The target is a bacterial DUF3870 domain-containing protein.

Target sequence: MKEIKTVYFISYAKLPNNTSAGALLDYIGLGLYIDYQSGMIEDVAITLLTDEAKLYLKDLMVGFNLHERPLDELVQRIEFHYHGMSQKAIIVVLKAVYERYCHWKKENPTI

Starting binder sequence: GMSEEEIQQLYDDLAERSMARAKSDEGFTQRDAFSEMPALTLSLLASANEKEAKAILKARNSFQDKMNLFFIRYYN

Structure prediction before any mutation:
Amino acid sequence: MKEIKTVYFISYAKLPNNTSAGALLDYIGLGLYIDYQSGMIEDVAITLLTDEAKLYLKDLMVGFNLHERPLDELVQRIEFHYHGMSQKAIIVVLKAVYERYCHWKKENPTI
Amino acid sequence: GMSEEEIQQLYDDLAERSMARAKSDEGFTQRDAFSEMPALTLSLLASANEKEAKAILKARNSFQDKMNLFFIRYYN
């Protein structure tokens, strides 16, 4: 039977675009599949971006180790390499997902 | 609008269906189970006031916690 080693957390940030429909379609979502034993980011899910942008951000983030390296190193990598309009929102959501993961790990220390 | 309890029930129903599907379909993955939750969350947020949005995000967090524990427990 296959062992499951990853957990998934997604968060959303509101994008600043309020001129027409009241910004109801302006949430960007970022989800991480994280190996909870090693801290490795295994996969990334993103909403509202083109396939090319999703793949580029996934390539920046997959393989980063959340237990071994401070999140600011990943934030700086995104800041340096990804210059899309959604950069700030992605960083906000990444920090929110990280906080959710850290909380979950604290509440589940023996898993 | 929707009450906190009604919002929570939507996420509980999604979790129940996902867990049942995972038990009956060998091809149903952790990724498949989490794939429906973003659409539900975004659809609910589209018309939510501030109070409702907080309840939606709380229920979504509960869903994530429940499903993460389910997959670890069921497959390990």
């Amino acid at each position: 039977m296959k062992e499951i080693k990853t957990v998934y957390f997604i968060s959303y940030a509101k994008l600043p675009n309020n001129t027409s429909a009241g910004a109801l379609l302006d949430y960007i979502g970022l989800g991480l599949y994280i190996d909870y034993q090693s801290g490795m980011i295994e996969d990334v899910a993103i909403t509202l971006l083109t396939d090319e942008a999703k793949l580029y951000l996934k390539d920046l983030m997959v393989g980063f180790n959340l237990h071994e390296r401070p999140l600011d190193e990943l934030v700086q990598r995104i800041e340096f390499h990804y210059h899309g309009m959604s950069q700030k929102a992605i960083i906000v959501v990444l920090k929110a997902v990280y906080e959710r993961y850290c909380h979950w790990k604290k509440e589940n220390p023996t898993i | 609008g929707m009450s906190e309890e009604e919002i929570q029930q939507l996420y509980d129903d999604l979790a129940e269906r996902s867990m049942a599907r995972a038990k009956s379909d060998e091809g149903f993955t952790q990724r498949d189970a989490f794939s429906e939750m973003p659409a539900l969350t975004l659809s609910l947020l589209a018309s939510a006031n501030e109070k409702e949005a907080k309840a939606i995000l709380k229920a979504r967090n509960s869903f994530q916690d429940k499903m993460n524990l389910f997959f670890i427990r069921y497959y390990n």

Every structure and binding outcome here is a computed prediction, and none has been checked by experiment.

What happens when the binder's glutamine 30 changes to arginine and its aspartate 65 to tryptophan? Gln30, in the second helix, hydrogen-bonds to the target's Thr6, and Asp65, in the third, forms a salt bridge with target Arg100. Predicted binding is greatly reduced, with no reliable docking. Tryptophan cannot supply the salt bridge, though either change could be responsible.

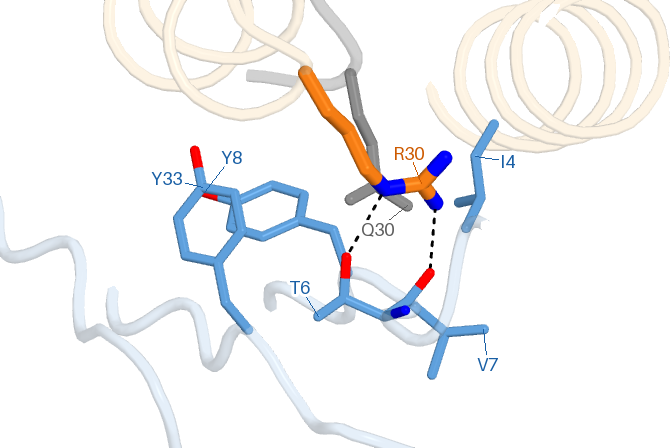
Glutamine 30 to arginine near target Thr6 and Tyr8, with the old side chain gray, the new one orange and target residues blue. Here and below, any dashes link polar atoms that lie close in one sampled model; the text follows the consensus of the predictions, so the two can differ.

How does the binder fare with proline 38 to tyrosine and tyrosine 74 to arginine? Pro38, in the second helix, rests against target Ile10, while Tyr74, in the third, has no lasting contact. The predicted loss is large, and the binder's placement becomes uncertain. A bulky ring at 38 may crowd the target's strands.

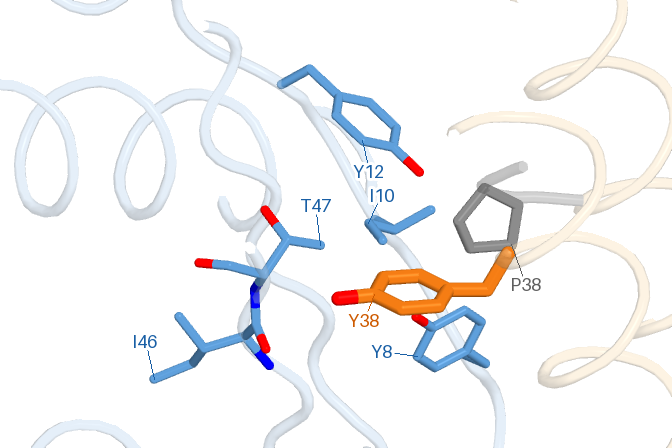
Proline 38 to tyrosine near target Tyr8, Ile10 and Tyr12.

What about phenylalanine 34 to lysine with alanine 46 to serine, both in the second helix? Phe34 lies against target Tyr8, and Ala46 makes no regular contact. Predicted binding falls sharply, and no dependable complex emerges. Lysine is probably a poor substitute for ring-to-ring packing.

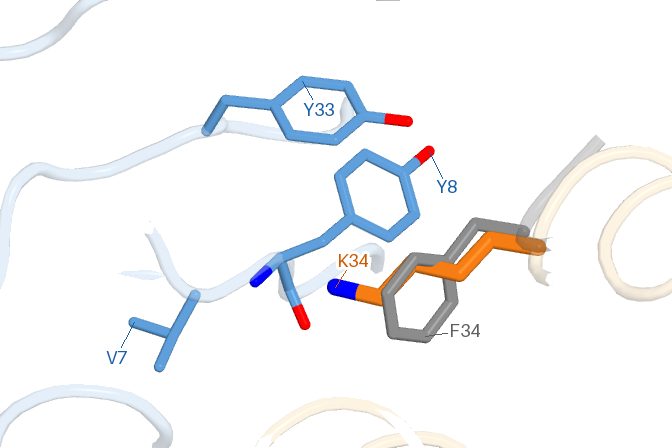
Phenylalanine 34 to lysine, overlaid on the earlier design's pose, near target Tyr8 and Tyr33.

What comes of leucine 42 to glutamate and arginine 60 to methionine? Leu42, in the second helix, touches target Tyr12. Arg60, in the third, lies against Ile10 and Tyr12 and hydrogen-bonds to the Ile10 backbone. Predicted binding is greatly improved, and this design replaces the start as the incumbent. Glu42 hydrogen-bonds to Tyr12 and also reaches target Leu25 and Thr47. Met60 keeps the packing without the hydrogen bond, and its uncharged chain may suit this nonpolar patch, though the two contributions cannot be separated.

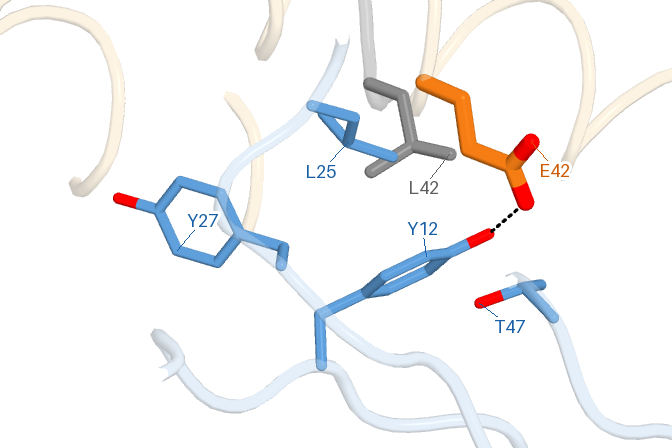
Leucine 42 to glutamate near target Tyr12, Leu25 and Thr47.

What is the effect of aspartate 13 to threonine and leucine 45 to isoleucine? Asp13, in the first helix, has no steady partner, while Leu45, in the second, now touches target Tyr12 and Tyr27. Predicted binding is reduced. Ile45 keeps only Tyr27, so leucine's shape may fit this site better.

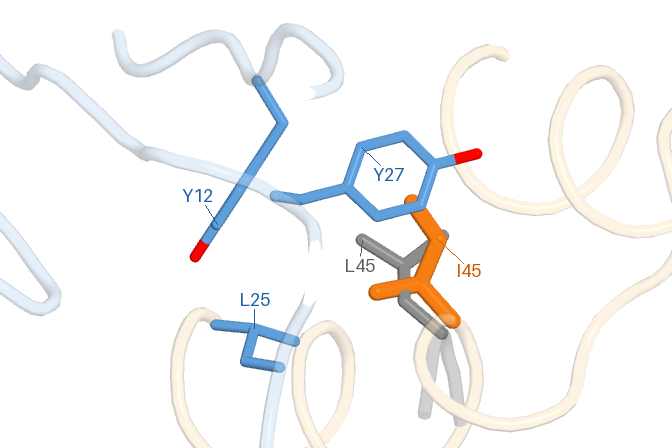
Leucine 45 to isoleucine near target Tyr12 and Tyr27.

Where do glutamine 30 to threonine and leucine 45 to tyrosine lead? Gln30 hydrogen-bonds to the target's Thr6 backbone, and Leu45 meets Tyr12 and Tyr27. The result is a large predicted loss. Thr30, probably too short, only grazes Thr6. Tyr45 keeps both partners, but its bulk may explain why the binder's Leu57 loses Tyr12.

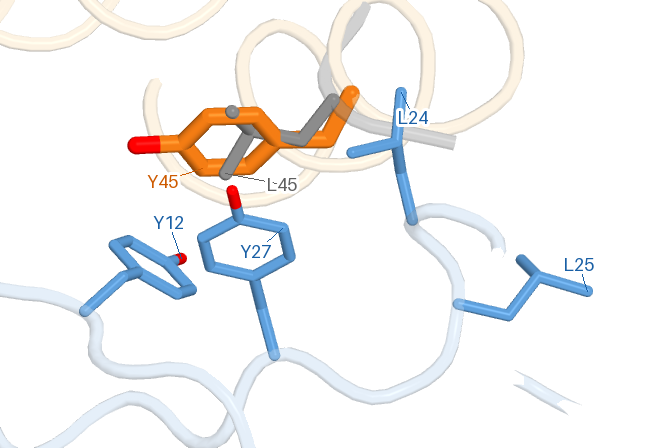
Leucine 45 to tyrosine near target Tyr12, Leu25 and Tyr27.

How about isoleucine 72 to tryptophan and arginine 73 to glutamine, in the third helix? Ile72 nestles against target Tyr36, Trp104 and Ile111, while Arg73 brushes Asn108. Predicted binding drops steeply. Trp72 adds a hydrogen bond to Tyr36 but loses Trp104, Gln73 has no lasting contact, and the binder's Asn76 stops packing against target Ile4. The large ring may not fit.

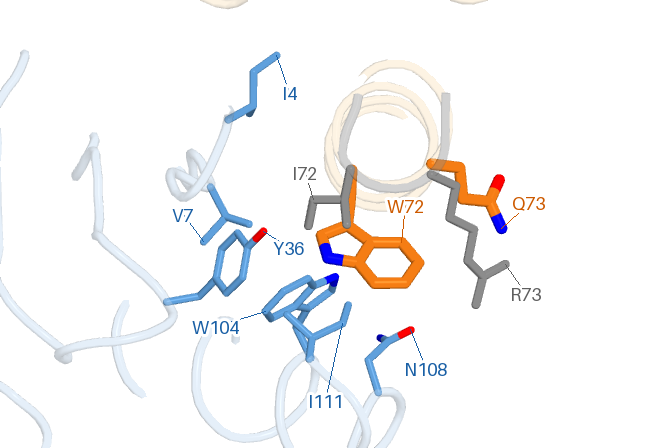
Isoleucine 72 to tryptophan and arginine 73 to glutamine near target Tyr36, Trp104, Asn108 and Ile111.

What do alanine 53 to methionine and leucine 57 to glutamine do? In the third helix, Ala53 skims target Tyr27 and Leu57 leans on Tyr12. Predicted binding is essentially unchanged, and the incumbent stays. Met53 packs against Tyr27, while Gln57 hardly reaches Tyr12 and the binder's Met60 loses Ile10. These effects may cancel.

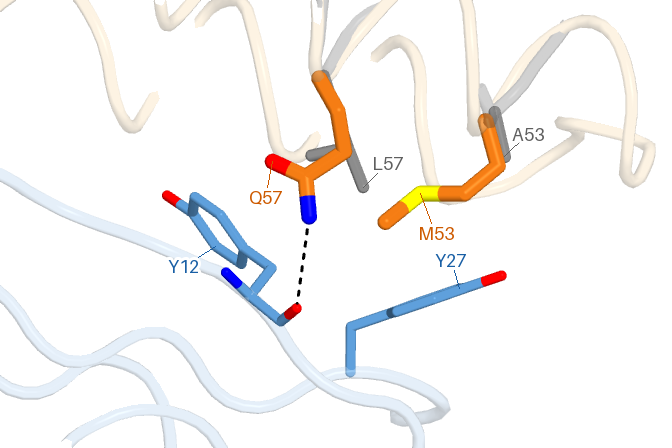
Leucine 57 to glutamine and alanine 53 to methionine near target Tyr12 and Tyr27.

What if glutamate 42 changes to arginine and asparagine 76 to serine? Glu42 hydrogen-bonds to target Tyr12 and touches Leu25 and Thr47. The terminal Asn76 touches target Glu3 and Ile4, bonding to the latter's backbone. A predicted loss follows. Arg42 only brushes Thr47, and Ser76, perhaps too short, has no steady contact.

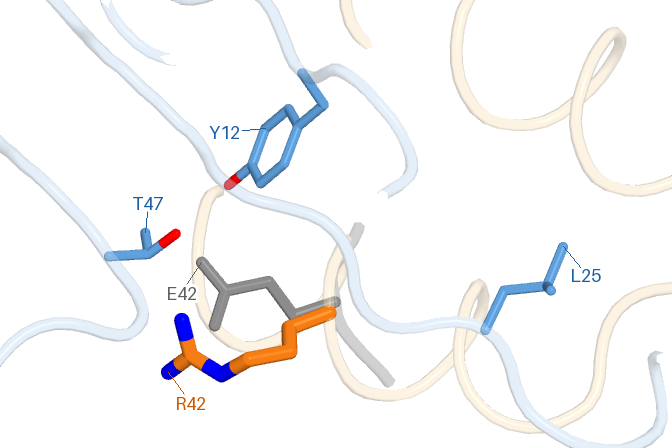
Glutamate 42 to arginine near target Tyr12, Leu25 and Thr47.

How do phenylalanine 34 to valine and asparagine 76 to valine play out? Phe34 lies on target Tyr8, and Asn76 holds Glu3 and Ile4. Predicted binding is much reduced. Val34 still meets Tyr8, presumably over less surface, while Val76 scarcely reaches Ile4 and the backbone hydrogen bond is gone.

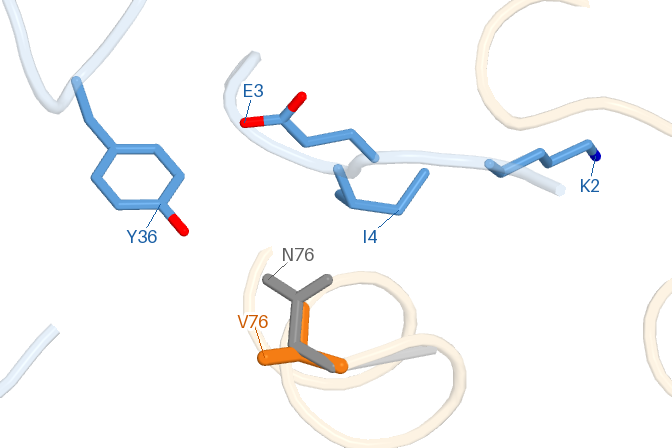
Asparagine 76 to valine near target Glu3, Ile4 and Tyr36.

What follows from methionine 60 to arginine with arginine 73 to leucine? Met60 covers target Ile10 and Tyr12, and Arg73 brushes Asn108. The design suffers a large predicted loss. Neither new residue keeps a steady contact, the binder's Glu42 loses Tyr12, and its Asn61 loses a hydrogen bond to target Arg100. This suggests methionine mattered in the earlier gain, although Leu73 may share the blame.

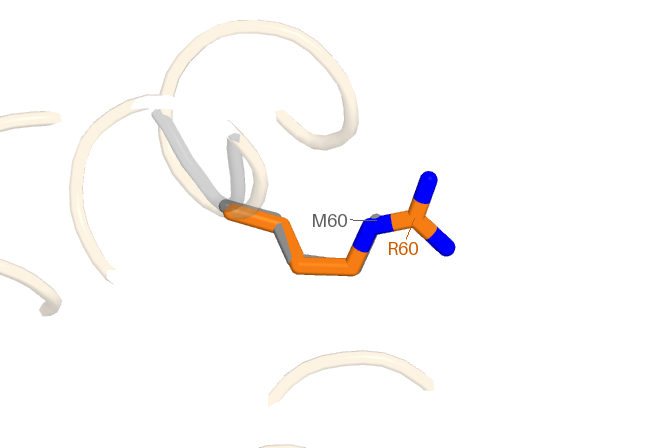
Methionine 60 to arginine, with the old binder overlaid on the new pose.

What about glutamate 42 to tryptophan and aspartate 65 to asparagine? Glu42 engages target Tyr12, Leu25 and Thr47, and Asp65 pairs with Arg100. Predicted binding is reduced. Trp42 meets target Leu48 instead, and Asn65 only grazes Phe9, Arg100 and Trp104. Losing either the Tyr12 hydrogen bond or the salt bridge could account for it.

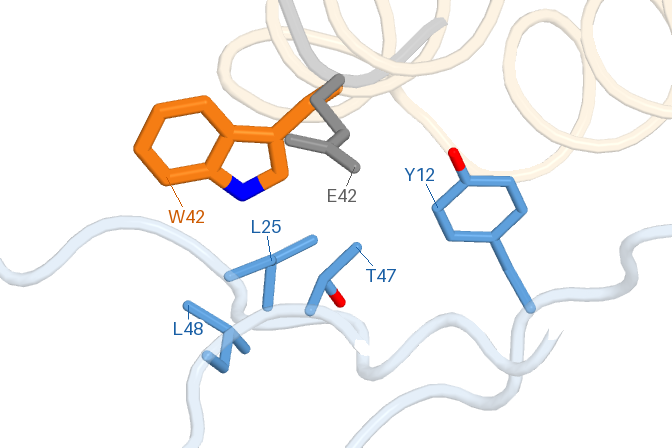
Glutamate 42 to tryptophan near target Tyr12, Thr47 and Leu48.

How does the third helix respond to methionine 60 to tryptophan and asparagine 68 to tyrosine? Met60 rests on target Ile10 and Tyr12, while Asn68 touches Val7 and hydrogen-bonds to the Tyr8 backbone. The predicted loss is severe, leaving no trustworthy pose. The large rings may keep the helix from lying along the target's strand.

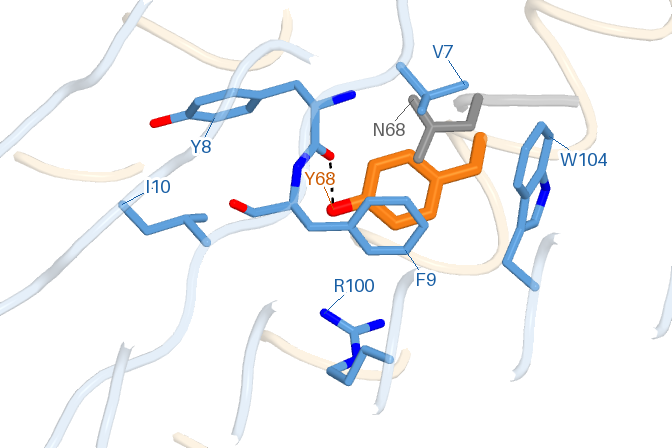
Asparagine 68 to tyrosine near target Val7, Tyr8 and Trp104.

What happens with glutamate 42 to leucine and isoleucine 72 to proline? Glu42 hydrogen-bonds to target Tyr12, and Ile72 contacts Tyr36, Trp104 and Ile111. Predicted binding is greatly reduced. Leu42 touches Tyr12 and Thr47 without the bond. Pro72 keeps Ile111 and meets Ile4 but loses both aromatic partners, and proline may also distort the helix.

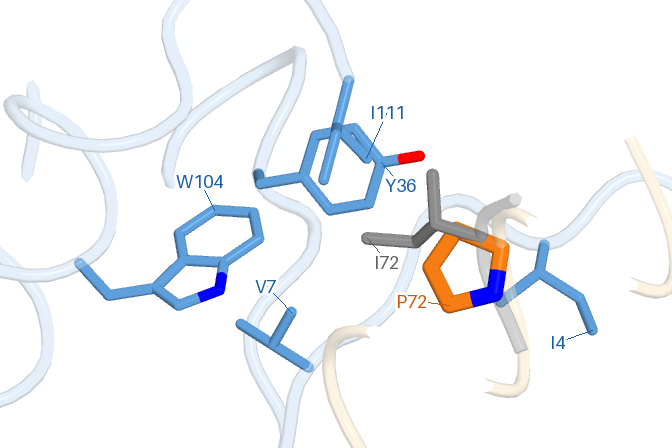
Isoleucine 72 to proline near target Ile4, Tyr36, Trp104 and Ile111.

And glutamate 42 to aspartate with asparagine 68 to alanine? Glu42 engages target Tyr12, Leu25 and Thr47, and Asn68 bonds to the Tyr8 backbone. A large predicted loss results. The shorter Asp42 keeps its Tyr12 hydrogen bond but sheds the packing. Ala68 touches target Val7 and Trp104, but its side chain cannot hydrogen-bond, which is probably costly.

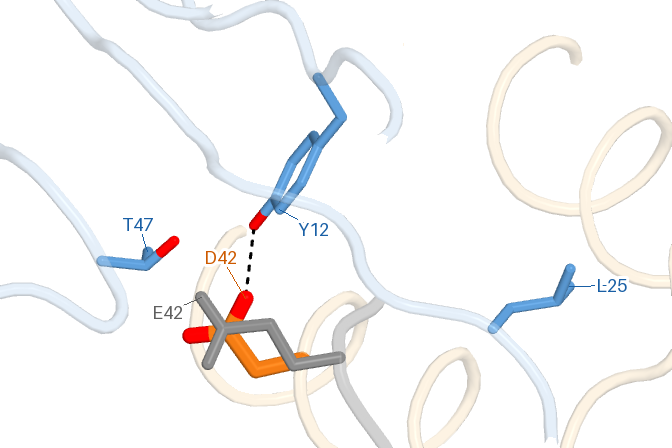
Glutamate 42 to aspartate near target Tyr12, Leu25 and Thr47.

What comes of proline 38 to aspartate and asparagine 49 to aspartate? Pro38 now only skims target Tyr8, Ile10 and Tyr12, and Asn49, in a loop, has no steady partner. The predicted gain is large, making this the new incumbent. Asp38 packs against Tyr8 and hydrogen-bonds to it, while Asp49 stays free. The binder's Glu50 gains a salt bridge with target Lys14, its Phe34 reaches Tyr33, and its Met37 shifts from Ile10 to Tyr8. Removing a helical proline may let the helix settle, though Asp49 could also contribute.

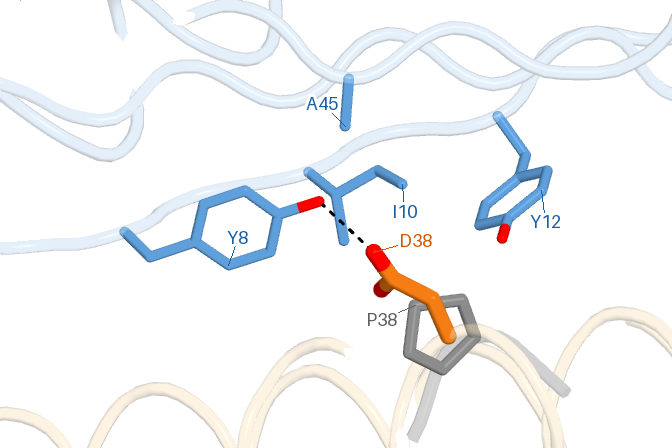
Proline 38 to aspartate near target Tyr8, Ile10 and Tyr12.

What is the effect of glutamate 26 to arginine and aspartate 65 to glutamate? Glu26, in a loop, has no regular contact, and Asp65 pairs with target Arg100. Predicted binding holds about level, so neither change is kept. Arg26 remains free and Glu65 preserves the salt bridge, suggesting that charge matters more than length at 65.

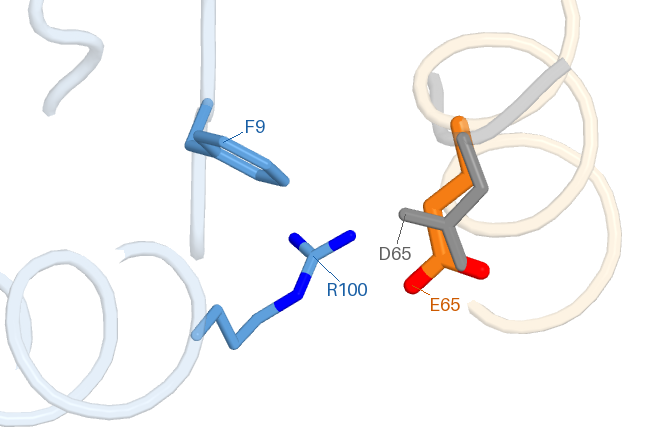
Aspartate 65 to glutamate near target Phe9 and Arg100.

How does the binder fare with aspartate 25 to glycine and glutamate 42 to arginine? Asp25, in a loop, has no lasting contact, and Glu42 now touches target Tyr12 and Thr47 without a hydrogen bond. Predicted binding is about unchanged, and the incumbent stands. Gly25 stays free and Arg42 keeps Thr47. The earlier loss with Arg42 may therefore reflect Ser76, or the hydrogen bond Glu42 then made.

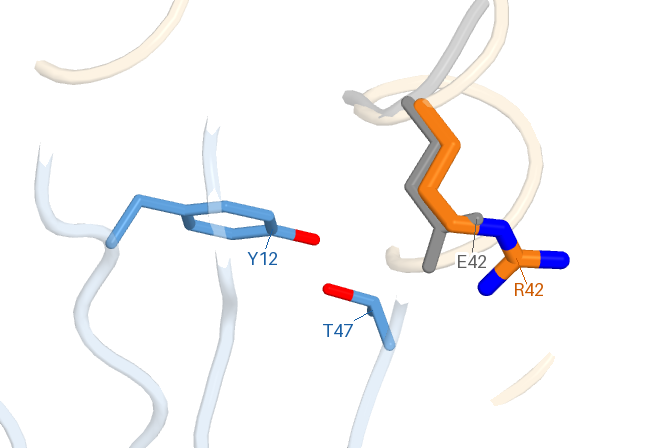
Glutamate 42 to arginine near target Tyr12 and Thr47.

What about phenylalanine 34 to arginine and tyrosine 75 to valine? Phe34 lies against target Tyr8 and Tyr33, and Tyr75, in the third helix, against Ile4. Predicted binding falls a long way. Arg34 touches Tyr8 and hydrogen-bonds to Tyr33, and Val75 retains Ile4, but the binder's Met37 and Asp38 both lose Tyr8. Phenylalanine may help organize that cluster.

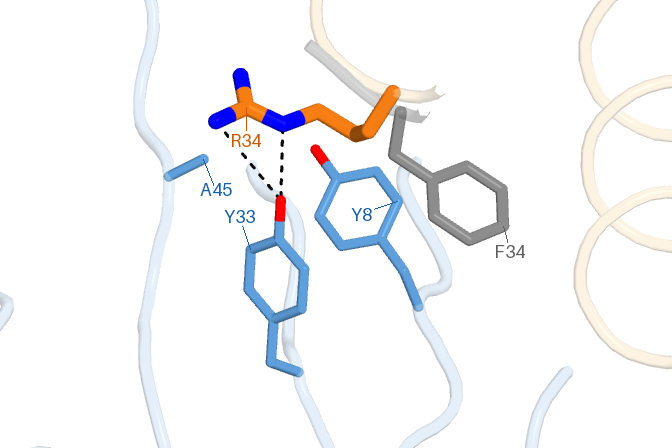
Phenylalanine 34 to arginine near target Tyr8 and Tyr33.

The best design overall carries leucine 42 to glutamate, arginine 60 to methionine, proline 38 to aspartate and asparagine 49 to aspartate. Its modelled interface is confident, and predicted binding is greatly improved over the start.

Its sequence is: GMSEEEIQQLYDDLAERSMARAKSDEGFTQRDAFSEMDALTESLLASADEKEAKAILKAMNSFQDKMNLFFIRYYN

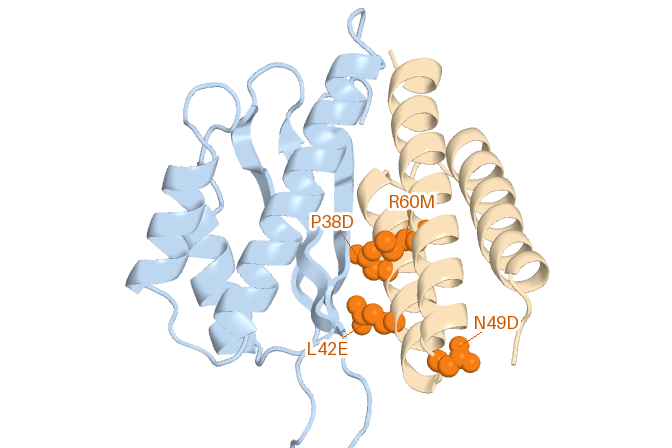
The whole final complex, with the target pale blue, the binder pale orange and side chains that differ from the start as orange spheres.

The predictions favor two binder helices lying along the target's strand from Thr6 to Tyr12, though paired changes make each position's role an inference. Around target Tyr8, they favor aromatic Phe34 and small, hydrogen-bonding Asp38. Around Ile10, Tyr12 and Tyr27, they favor medium-sized nonpolar Met60 and Leu45, while position 42 accepts glutamate or, in the later background, arginine. Ile72 suits the patch of target Tyr36, Trp104 and Ile111.

The binder's amides Gln30, Asn68 and Asn76 appear worth keeping for their bonds to the target's backbone, as does either acid at 65 opposite target Arg100. Binder Arg31 and Glu50 pair with target Asp43 and Lys14, and binder Asn61 and Gln64 bond to Arg100, but these four are never varied. The predictions argue against replacing Phe34, removing those amides or the charge at 65, putting arginine at 60 or proline at 72, and adding large rings at 38, 45, 60, 68 or 72.